# Fitting a minibinder to a helical surface of YlbF

The chemical problem posed by this site on YlbF, a Clostridiaceae protein of the YheA/YmcA/DUF963 family, was one of mixed character. Its helices presented aromatic and aliphatic side chains among amides and charges, so a partner had to cover nonpolar surface while accommodating the polar groups beside it.

Target sequence: MKYIDIANELGREMSNSKEYIRLCEAEKNFKRDKEASELISKFKEKQKKLNLASQSNENINIIGNRAELSKLFTEIEENDIISELNTALKEFLIIKEKIYNEIEAYIKIKDEILSFNNNCGCSKGCGGCKK

Starting binder sequence: GALEKFLSSGDKIIELVKKENPDLYMAIASINFAKKYAKEGGKEKIKKAVHEMQKAALLLRVSGESEISEMALTALNRFLASQ

In silico complex, binder last:
């Protein structure tokens, strides 16, 4: 199937993009960084403990625990390794969204079609109904 | 328009968070703040809305909700593209 071969080529081009390479490198740096990994682990464990205590009505200092959780999140936000990963992800998602929108313009099933008010949508899918 | 799509995306994300991990109150609160600031409008409030949605996406990711985090970032990127 020719369109499967084209999809493979697109995938290869996307994986060679600067944005994807940056994301992969940021992910590698995160996995290797003990401080960043431990911040995430601490946050998850504290969040889990607080959630369980809330459900069981245990006599735990909820206000103090939420303050500590918020402090941990601030440390996560300020961590350079985590910040780079988040930025790289956001930027790659811009590229991914642009590509998906180009594809969707040709194959999207419009709400008008399902409502039986079917007009040829003058988009890429109608073969250049627009100028 | 773009504002309504952003608000709708925020509501869908909150609904998914409540279904998958209802105890993520910090992320839900940040999404609600993002919606509030976006409704208020103006350059300063739009900046605050952007910040709150970025915060929500990071909270979702660090809590193990990577798929919902991507939805939040996508909604934010679509909103920014319209500004």
């Amino acid at each position: 199937m020719k369109y499967i071969d084209i999809a493979n080529e697109l995938g290869r081009e996307m994986s060679n993009s600067k944005e994807y390479i940056r994301l992969c490198e940021a992910e590698k740096n995160f996995k290797r960084d003990k401080e960043a990994s431990e911040l995430i682990s601490k946050f998850k464990e504290k969040q889990k403990k607080l959630n369980l205590a809330s459900q069981s009505n245990e006599n735990i200092n909820i206000i103090g625990n939420r303050a500590e959780l918020s402090k941990l999140f601030t440390e996560i936000e300020e961590n350079d390794i985590i910040s780079e990963l988040n930025t790289a992800l956001k930027e790659f998602l811009i590229i991914k969204e642009k590509i998906y929108n180009e594809i969707e313009a040709y194959i999207k099933i419009k709400d008008e079609i399902l409502s039986f008010n079917n007009n040829c949508g003058c988009s890429k899918g109608c073969g250049g109904c627009k100028k | 328009g773009a504002l309504e799509k952003f608000l709708s995306s925020g509501d869908k994300i909150i609904e998914l968070v409540k279904k998958e991990n209802p105890d993520l109150y910090m992320a839900i609160a940040s999404i609600n703040f993002a919606k509030k600031y976006a409704k208020e409008g103006g350059k300063e409030k739009i900046k605050k809305a952007v910040h709150e949605m970025q915060k929500a996406a990071l909270l979702l990711r660090v809590s193990g909700e990577s798929e919902i985090s991507e939805m939040a970032l996508t909604a934010l990127n679509r909103f920014l593209a319209s500004q």

The 83-residue binder began with M26, K55, L58 and L59 against target F73. Its loop residue D23 met target N51 and Q55, while helix 4 lay along target L89 through E97. All structures and changes in binding described here were predicted, not measured. Each variant was made by swapping binder residues in the running best, initially this starting design.

## 1. H51K+L58W

Given H51K+L58W, the variant was expected to fall far short of the running best in binding. Binder L58 had rested against target F73, I76 and E77, while H51 only grazed E77. The variant could not be placed reliably. Tryptophan may have been too bulky for the leucine's space, although the swaps were not separated.

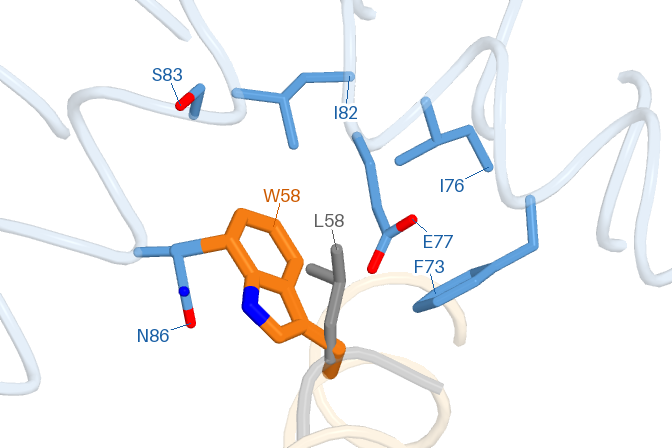
L58W near target F73, I76 and E77, with the old side chain gray, the new one orange and target residues blue. Each close-up shows one of several predicted models, with close polar atoms joined by dashes; the text follows the consensus of the predictions, so the two can differ.

## 2. L73S

The thing to know about L73S was that it strengthened the predicted interaction, giving a new running best. In binder helix 4, leucine had contacted target L89, K90 and L93; serine only brushed L93. Binder E70 gained a salt bridge to target K96, although binder L58 and N77 lost contacts. The smaller side chain may have let the helix settle more favorably.

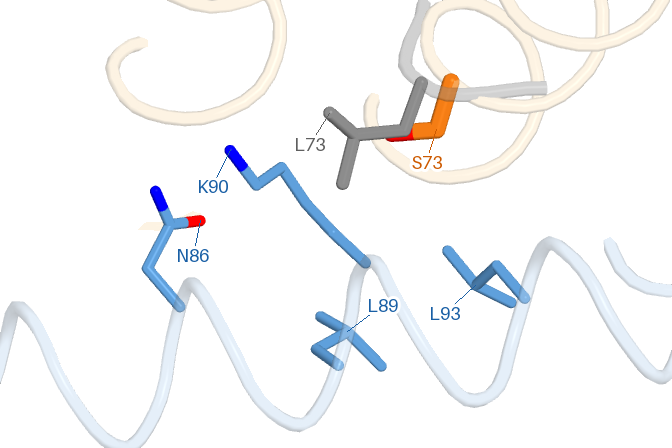
L73S beside target L89, K90 and L93.

## 3. K12S+V62M

What K12S+V62M did to predicted binding was weaken it sharply. Binder K12, in helix 1, had no lasting target contact, whereas V62 in helix 3 nestled against target I40 and F43. No dependable arrangement emerged. Methionine's length may have crowded that patch, but a cost from K12S could not be excluded.

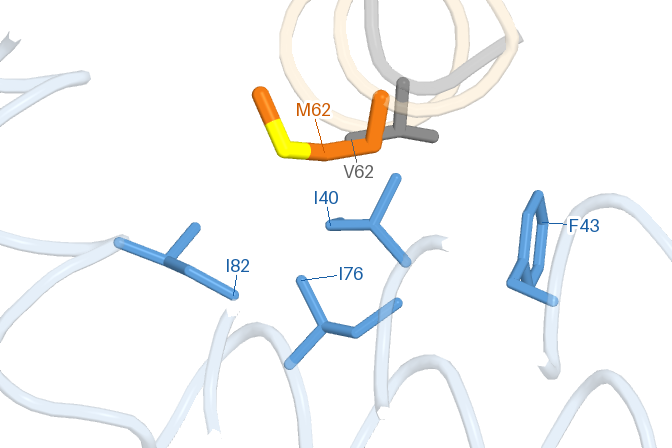
V62M among target I40, F43 and I76.

## 4. M26K+E70F

For the M26K+E70F variant, the computed strength of binding shrank greatly. Binder M26 had lain against target F43 and L69, and E70 had touched target L93 while pairing with K96. The new complex was too uncertain to interpret. Either adding charge at a nonpolar contact or removing a salt bridge could have been responsible.

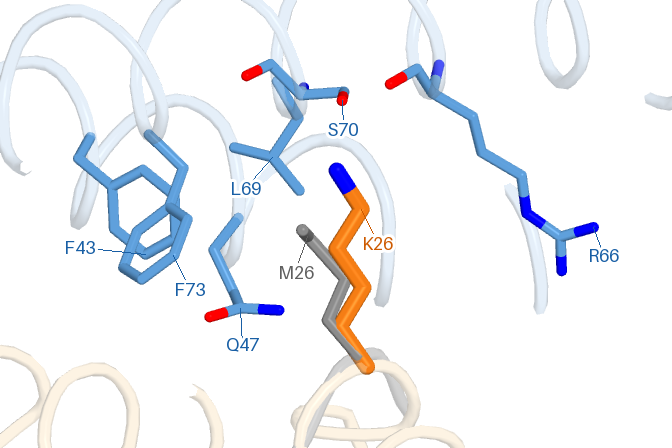
M26K near target F43 and L69, with the variant laid onto the earlier pose.

## 5. Q54W+E70D

Predicted affinity after Q54W+E70D stood far below that of the running best. Binder W54 made fuller contact with target K90 than glutamine had. However, D70 lost the bridge to target K96 and scarcely reached L93, and binder D23 lost a backbone hydrogen bond to target N51. Aspartate kept the charge but perhaps lacked the reach; tryptophan's share of the loss was unresolved.

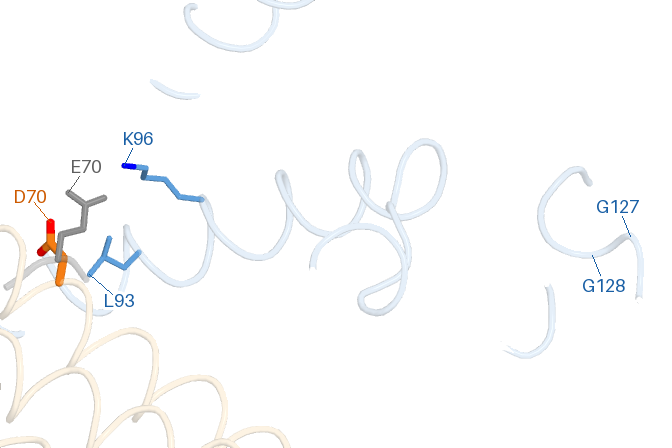
E70D beside target L93 and K96.

## 6. L58V+L59I

Given L58V+L59I, binding was expected to fall well short of the running best. Both helix 3 positions kept their target partners: F73 and N86 for position 58, F43 and F73 for 59. Yet the binder shifted, separating its D23 from target N51 and its V62 from target F43. Branching nearer the backbone may have altered the fit despite similar hydrophobicity.

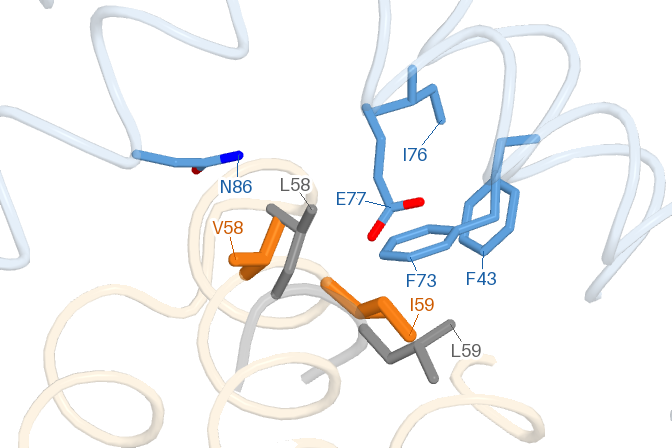
L58V+L59I near target F43, F73 and N86.

## 7. K55Q+E67R

The notable effect of K55Q+E67R was a much weaker modelled interaction. Binder position 55 still touched target F73, and position 67 had no steady partner before or after. The binder moved, gaining a salt bridge from its R61 to target E27 but giving up contacts with target N51, R66 and F43. Local contacts did not explain the movement.

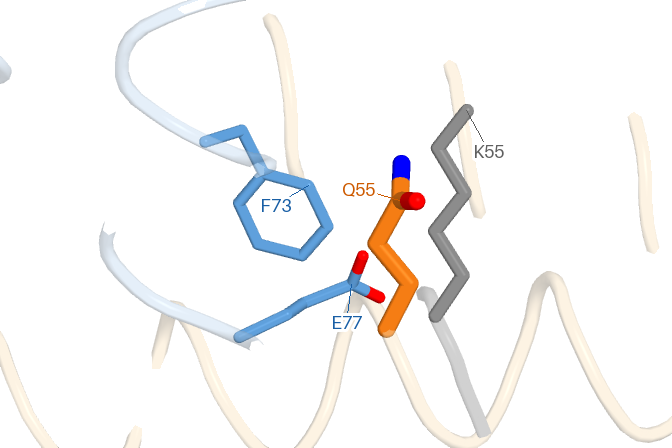
K55Q beside target F73 and E77.

## 8. K55M

What K55M did to computed binding was weaken it severely, leaving no trustworthy placement. Binder K55 had leaned on target F73, a contact methionine could seemingly supply. Since glutamine had also fared poorly here, albeit with a second swap, lysine's positive charge may have mattered, perhaps through nearby target E77.

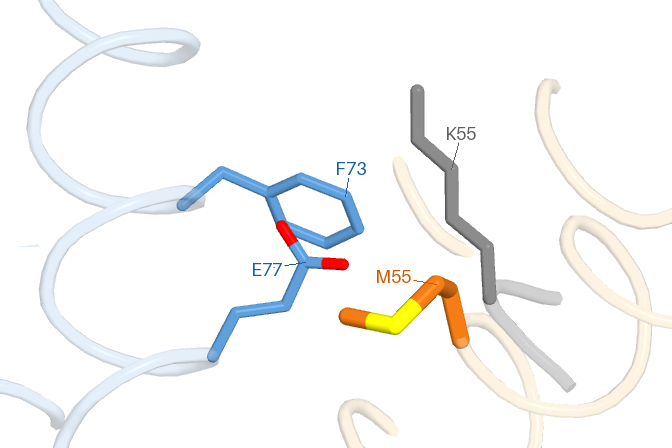
K55M near target F73 and E77.

## 9. D23E+H51F

For the D23E+H51F variant, predicted binding strength grew, and both swaps joined L73S in the running best. Binder D23 had engaged only target N51. E23 kept that backbone hydrogen bond, added another to target Q47, contacted L50, hydrogen-bonded to S54 and formed a salt bridge with R66. Binder V62 also gained contact with target I76. Glutamate's extra reach offered a plausible explanation, although H51F, with no steady target contact before or after, could have helped indirectly.

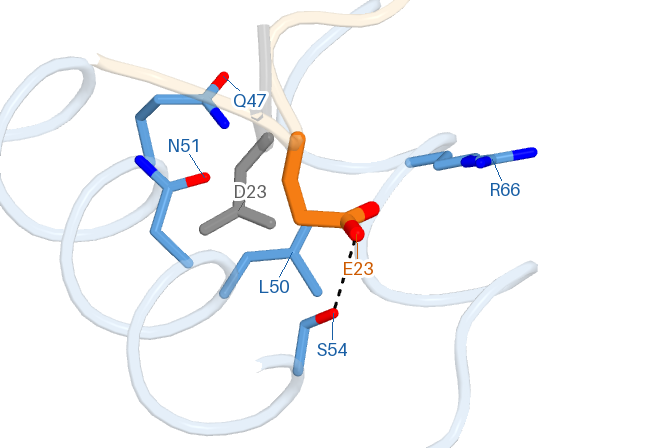
D23E among target Q47, L50, N51, S54 and R66, with the old binder laid onto the new pose.

## 10. E23D+A29D

Computed affinity after E23D+A29D stood below that of the running best. Binder D23 retained the links to target Q47 and R66 but lost L50, N51 and S54. Position 29, in binder helix 2, remained out of steady contact. The shorter acid apparently could not serve all these partners at once, though A29D may also have contributed.

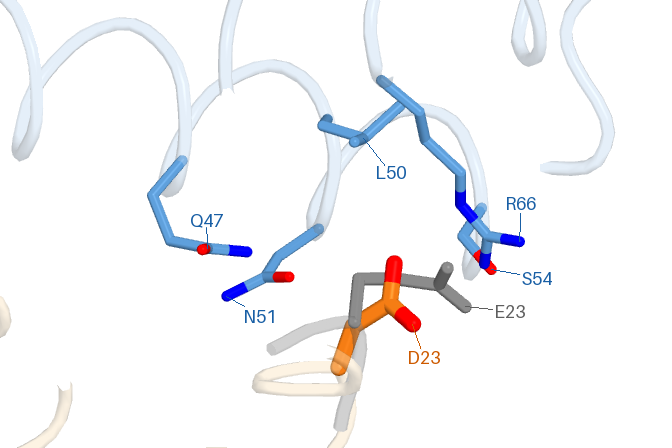
E23D near target Q47, N51, S54 and R66.

## 11. S82A

Given S82A, the variant was expected to bind far less well than the running best. Neither side chain, near the end of binder helix 4, held a target contact. Nevertheless, binder N21 and E23 lost hydrogen bonds to target N51, and E23 no longer nestled against target S54. Why this distant loop responded was unclear.

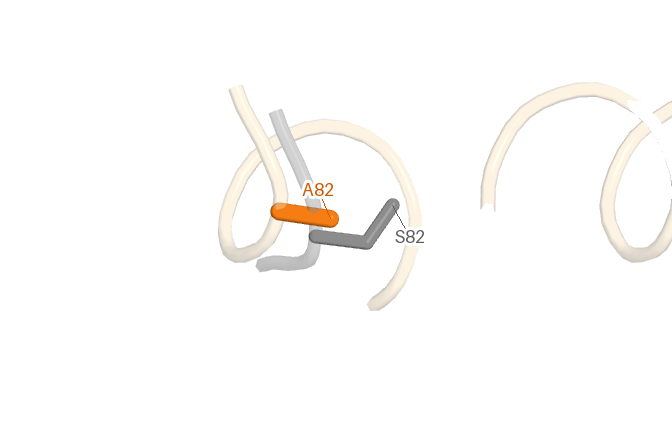
S82A, with no target residue close enough to be drawn.

## 12. Q54R+K55M

The point about Q54R+K55M was that it greatly weakened the predicted interaction. Binder Q54 had touched target K90, and binder K55 target F73; afterward, the binding geometry was uncertain. Arginine might have been repelled by K90, but K55M alone had already caused a large loss in an earlier background.

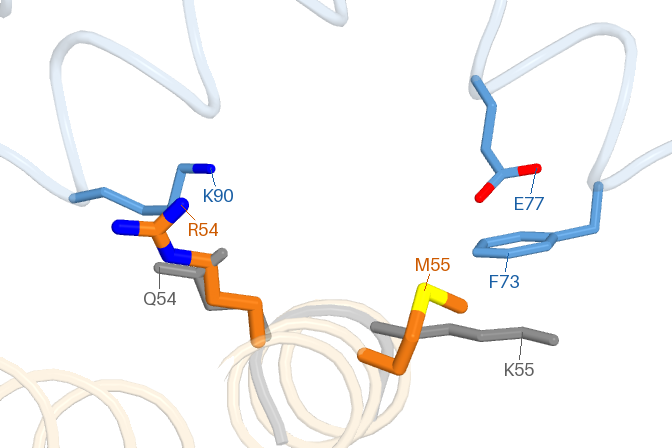
Q54R+K55M near target F73, E77 and K90, with the variant laid onto the earlier pose.

## 13. E23D+L59M

What E23D+L59M did to modelled binding was reduce it substantially. Binder D23 kept contact with target Q47 and N51 but lost L50, S54 and R66. M59 touched target F73 as leucine had, while binder V62 slipped away from target I76. Shortening the acid again accompanied a thinner polar network, though methionine could have deepened the loss.

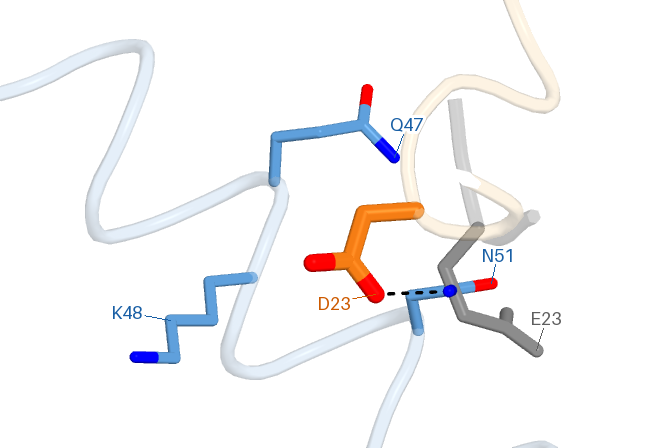
E23D near target Q47, K48 and N51, with the old binder laid onto the new pose.

## 14. I68L

For the I68L variant, predicted binding strength dropped steeply, and no credible placement was found. Binder I68, in helix 4, had made no steady target contact, so the interface offered no explanation. The change in branching may have disturbed the binder's own packing.

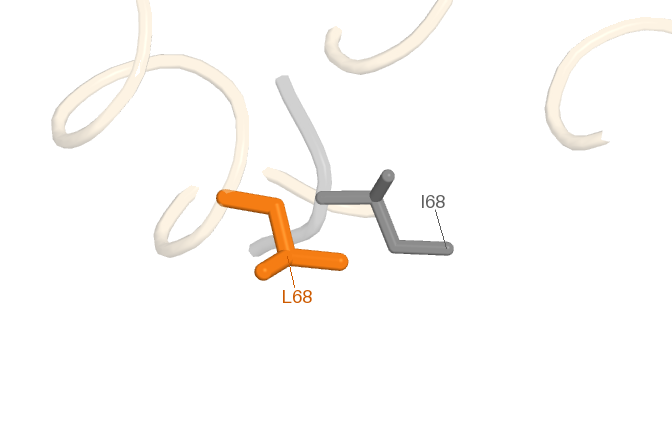
I68L, with the variant laid onto the earlier pose and no target residue close enough to be drawn.

## 15. S73N+R78A

Expected affinity after S73N+R78A lay below that of the running best. Binder N73 skimmed target L93 much as serine had. Binder R78 had contacted target E97 and Y100 and formed a salt bridge with E97, all of which alanine lost. That loss seemed the likelier cause, though it was not isolated.

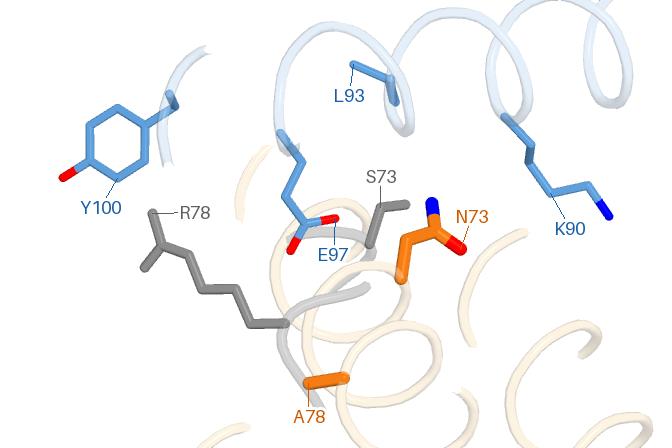
S73N+R78A near target L93, E97 and Y100.

## 16. E23N+R78K

Given E23N+R78K, predicted binding fell short of the running best. Binder N23 hydrogen-bonded to target Q47, N51 and S54 but, being neutral, had no salt bridge to R66. Binder K78 still touched target E97, yet lost both the bridge to it and the contact with Y100. Either missing ion pair could have mattered.

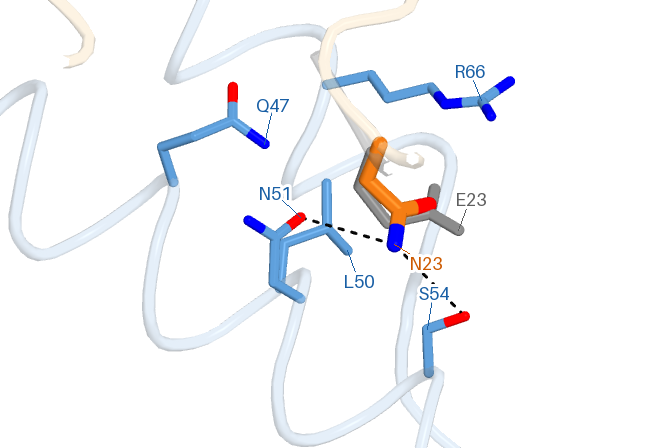
E23N among target Q47, N51, S54 and R66.

## 17. V62W+A81H

The thing to know about V62W+A81H was that it weakened the computed interaction drastically. Binder V62 had fitted among target I40, F43, F73 and I76, while A81 only grazed target N101. The variant had no well-defined position on the target. Tryptophan probably overfilled the valine's pocket, although histidine's effect was unknown.

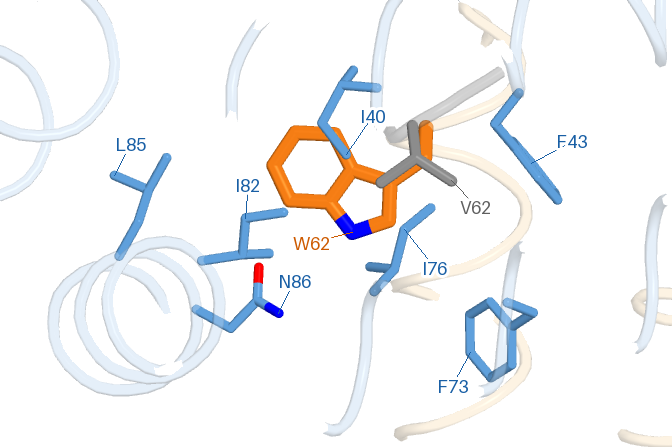
V62W among target I40, F43, F73 and I76.

## 18. V62Y

What V62Y did to predicted binding was weaken it greatly. Binder Y62 retained all of valine's partners, reached target I82 and hydrogen-bonded to target N86. However, binder M26 parted from target F43, and binder Q54 from target K90. As suspected for methionine and tryptophan, extra bulk may have disrupted the surrounding fit.

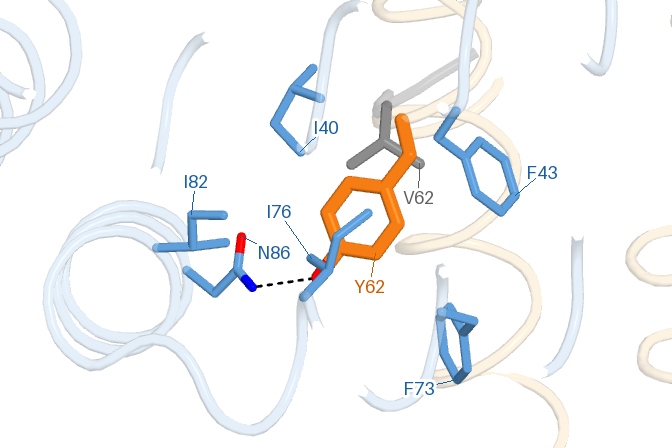
V62Y near target I40, F43, I76, I82 and N86.

## What the predictions favored

The best design overall carried D23E+H51F+L73S. It had a confidently modelled interface and was predicted to bind far better than the start.

Final binder sequence: GALEKFLSSGDKIIELVKKENPELYMAIASINFAKKYAKEGGKEKIKKAVFEMQKAALLLRVSGESEISEMASTALNRFLASQ

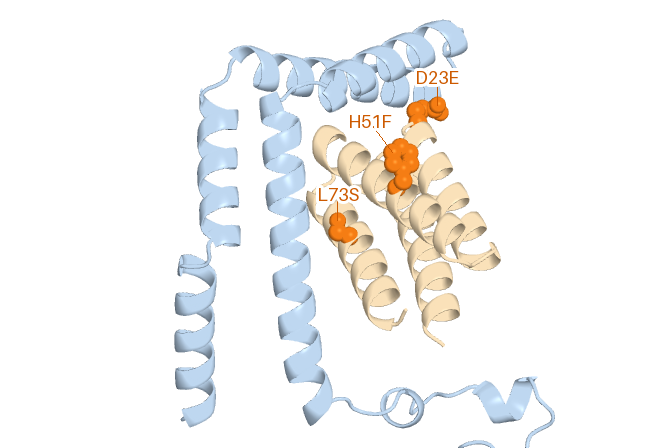
The whole final complex, with the target pale blue, the binder pale orange and side chains differing from the start as orange spheres.

Against the nonpolar patch of target I40, F43, L69, F73 and I76, the predictions favored binder M26, L58, L59 and a compact V62, with lysine retained at 55. Around it, they favored long charged side chains: binder E23 for target R66 and its polar neighbors, E70 for target K96, and R78 for target E97 and Y100. Facing target L93, a small serine at binder position 73 was preferred to leucine. Many of these preferences came from paired swaps and remained inferences.

The changes to avoid were added bulk at binder positions 58 and 62, altered branching at 58 and 59, and shorter or neutral replacements for the charged contacts. Binder I68 and S82 were also best left alone, since even conservative swaps there, away from the target, carried large predicted costs.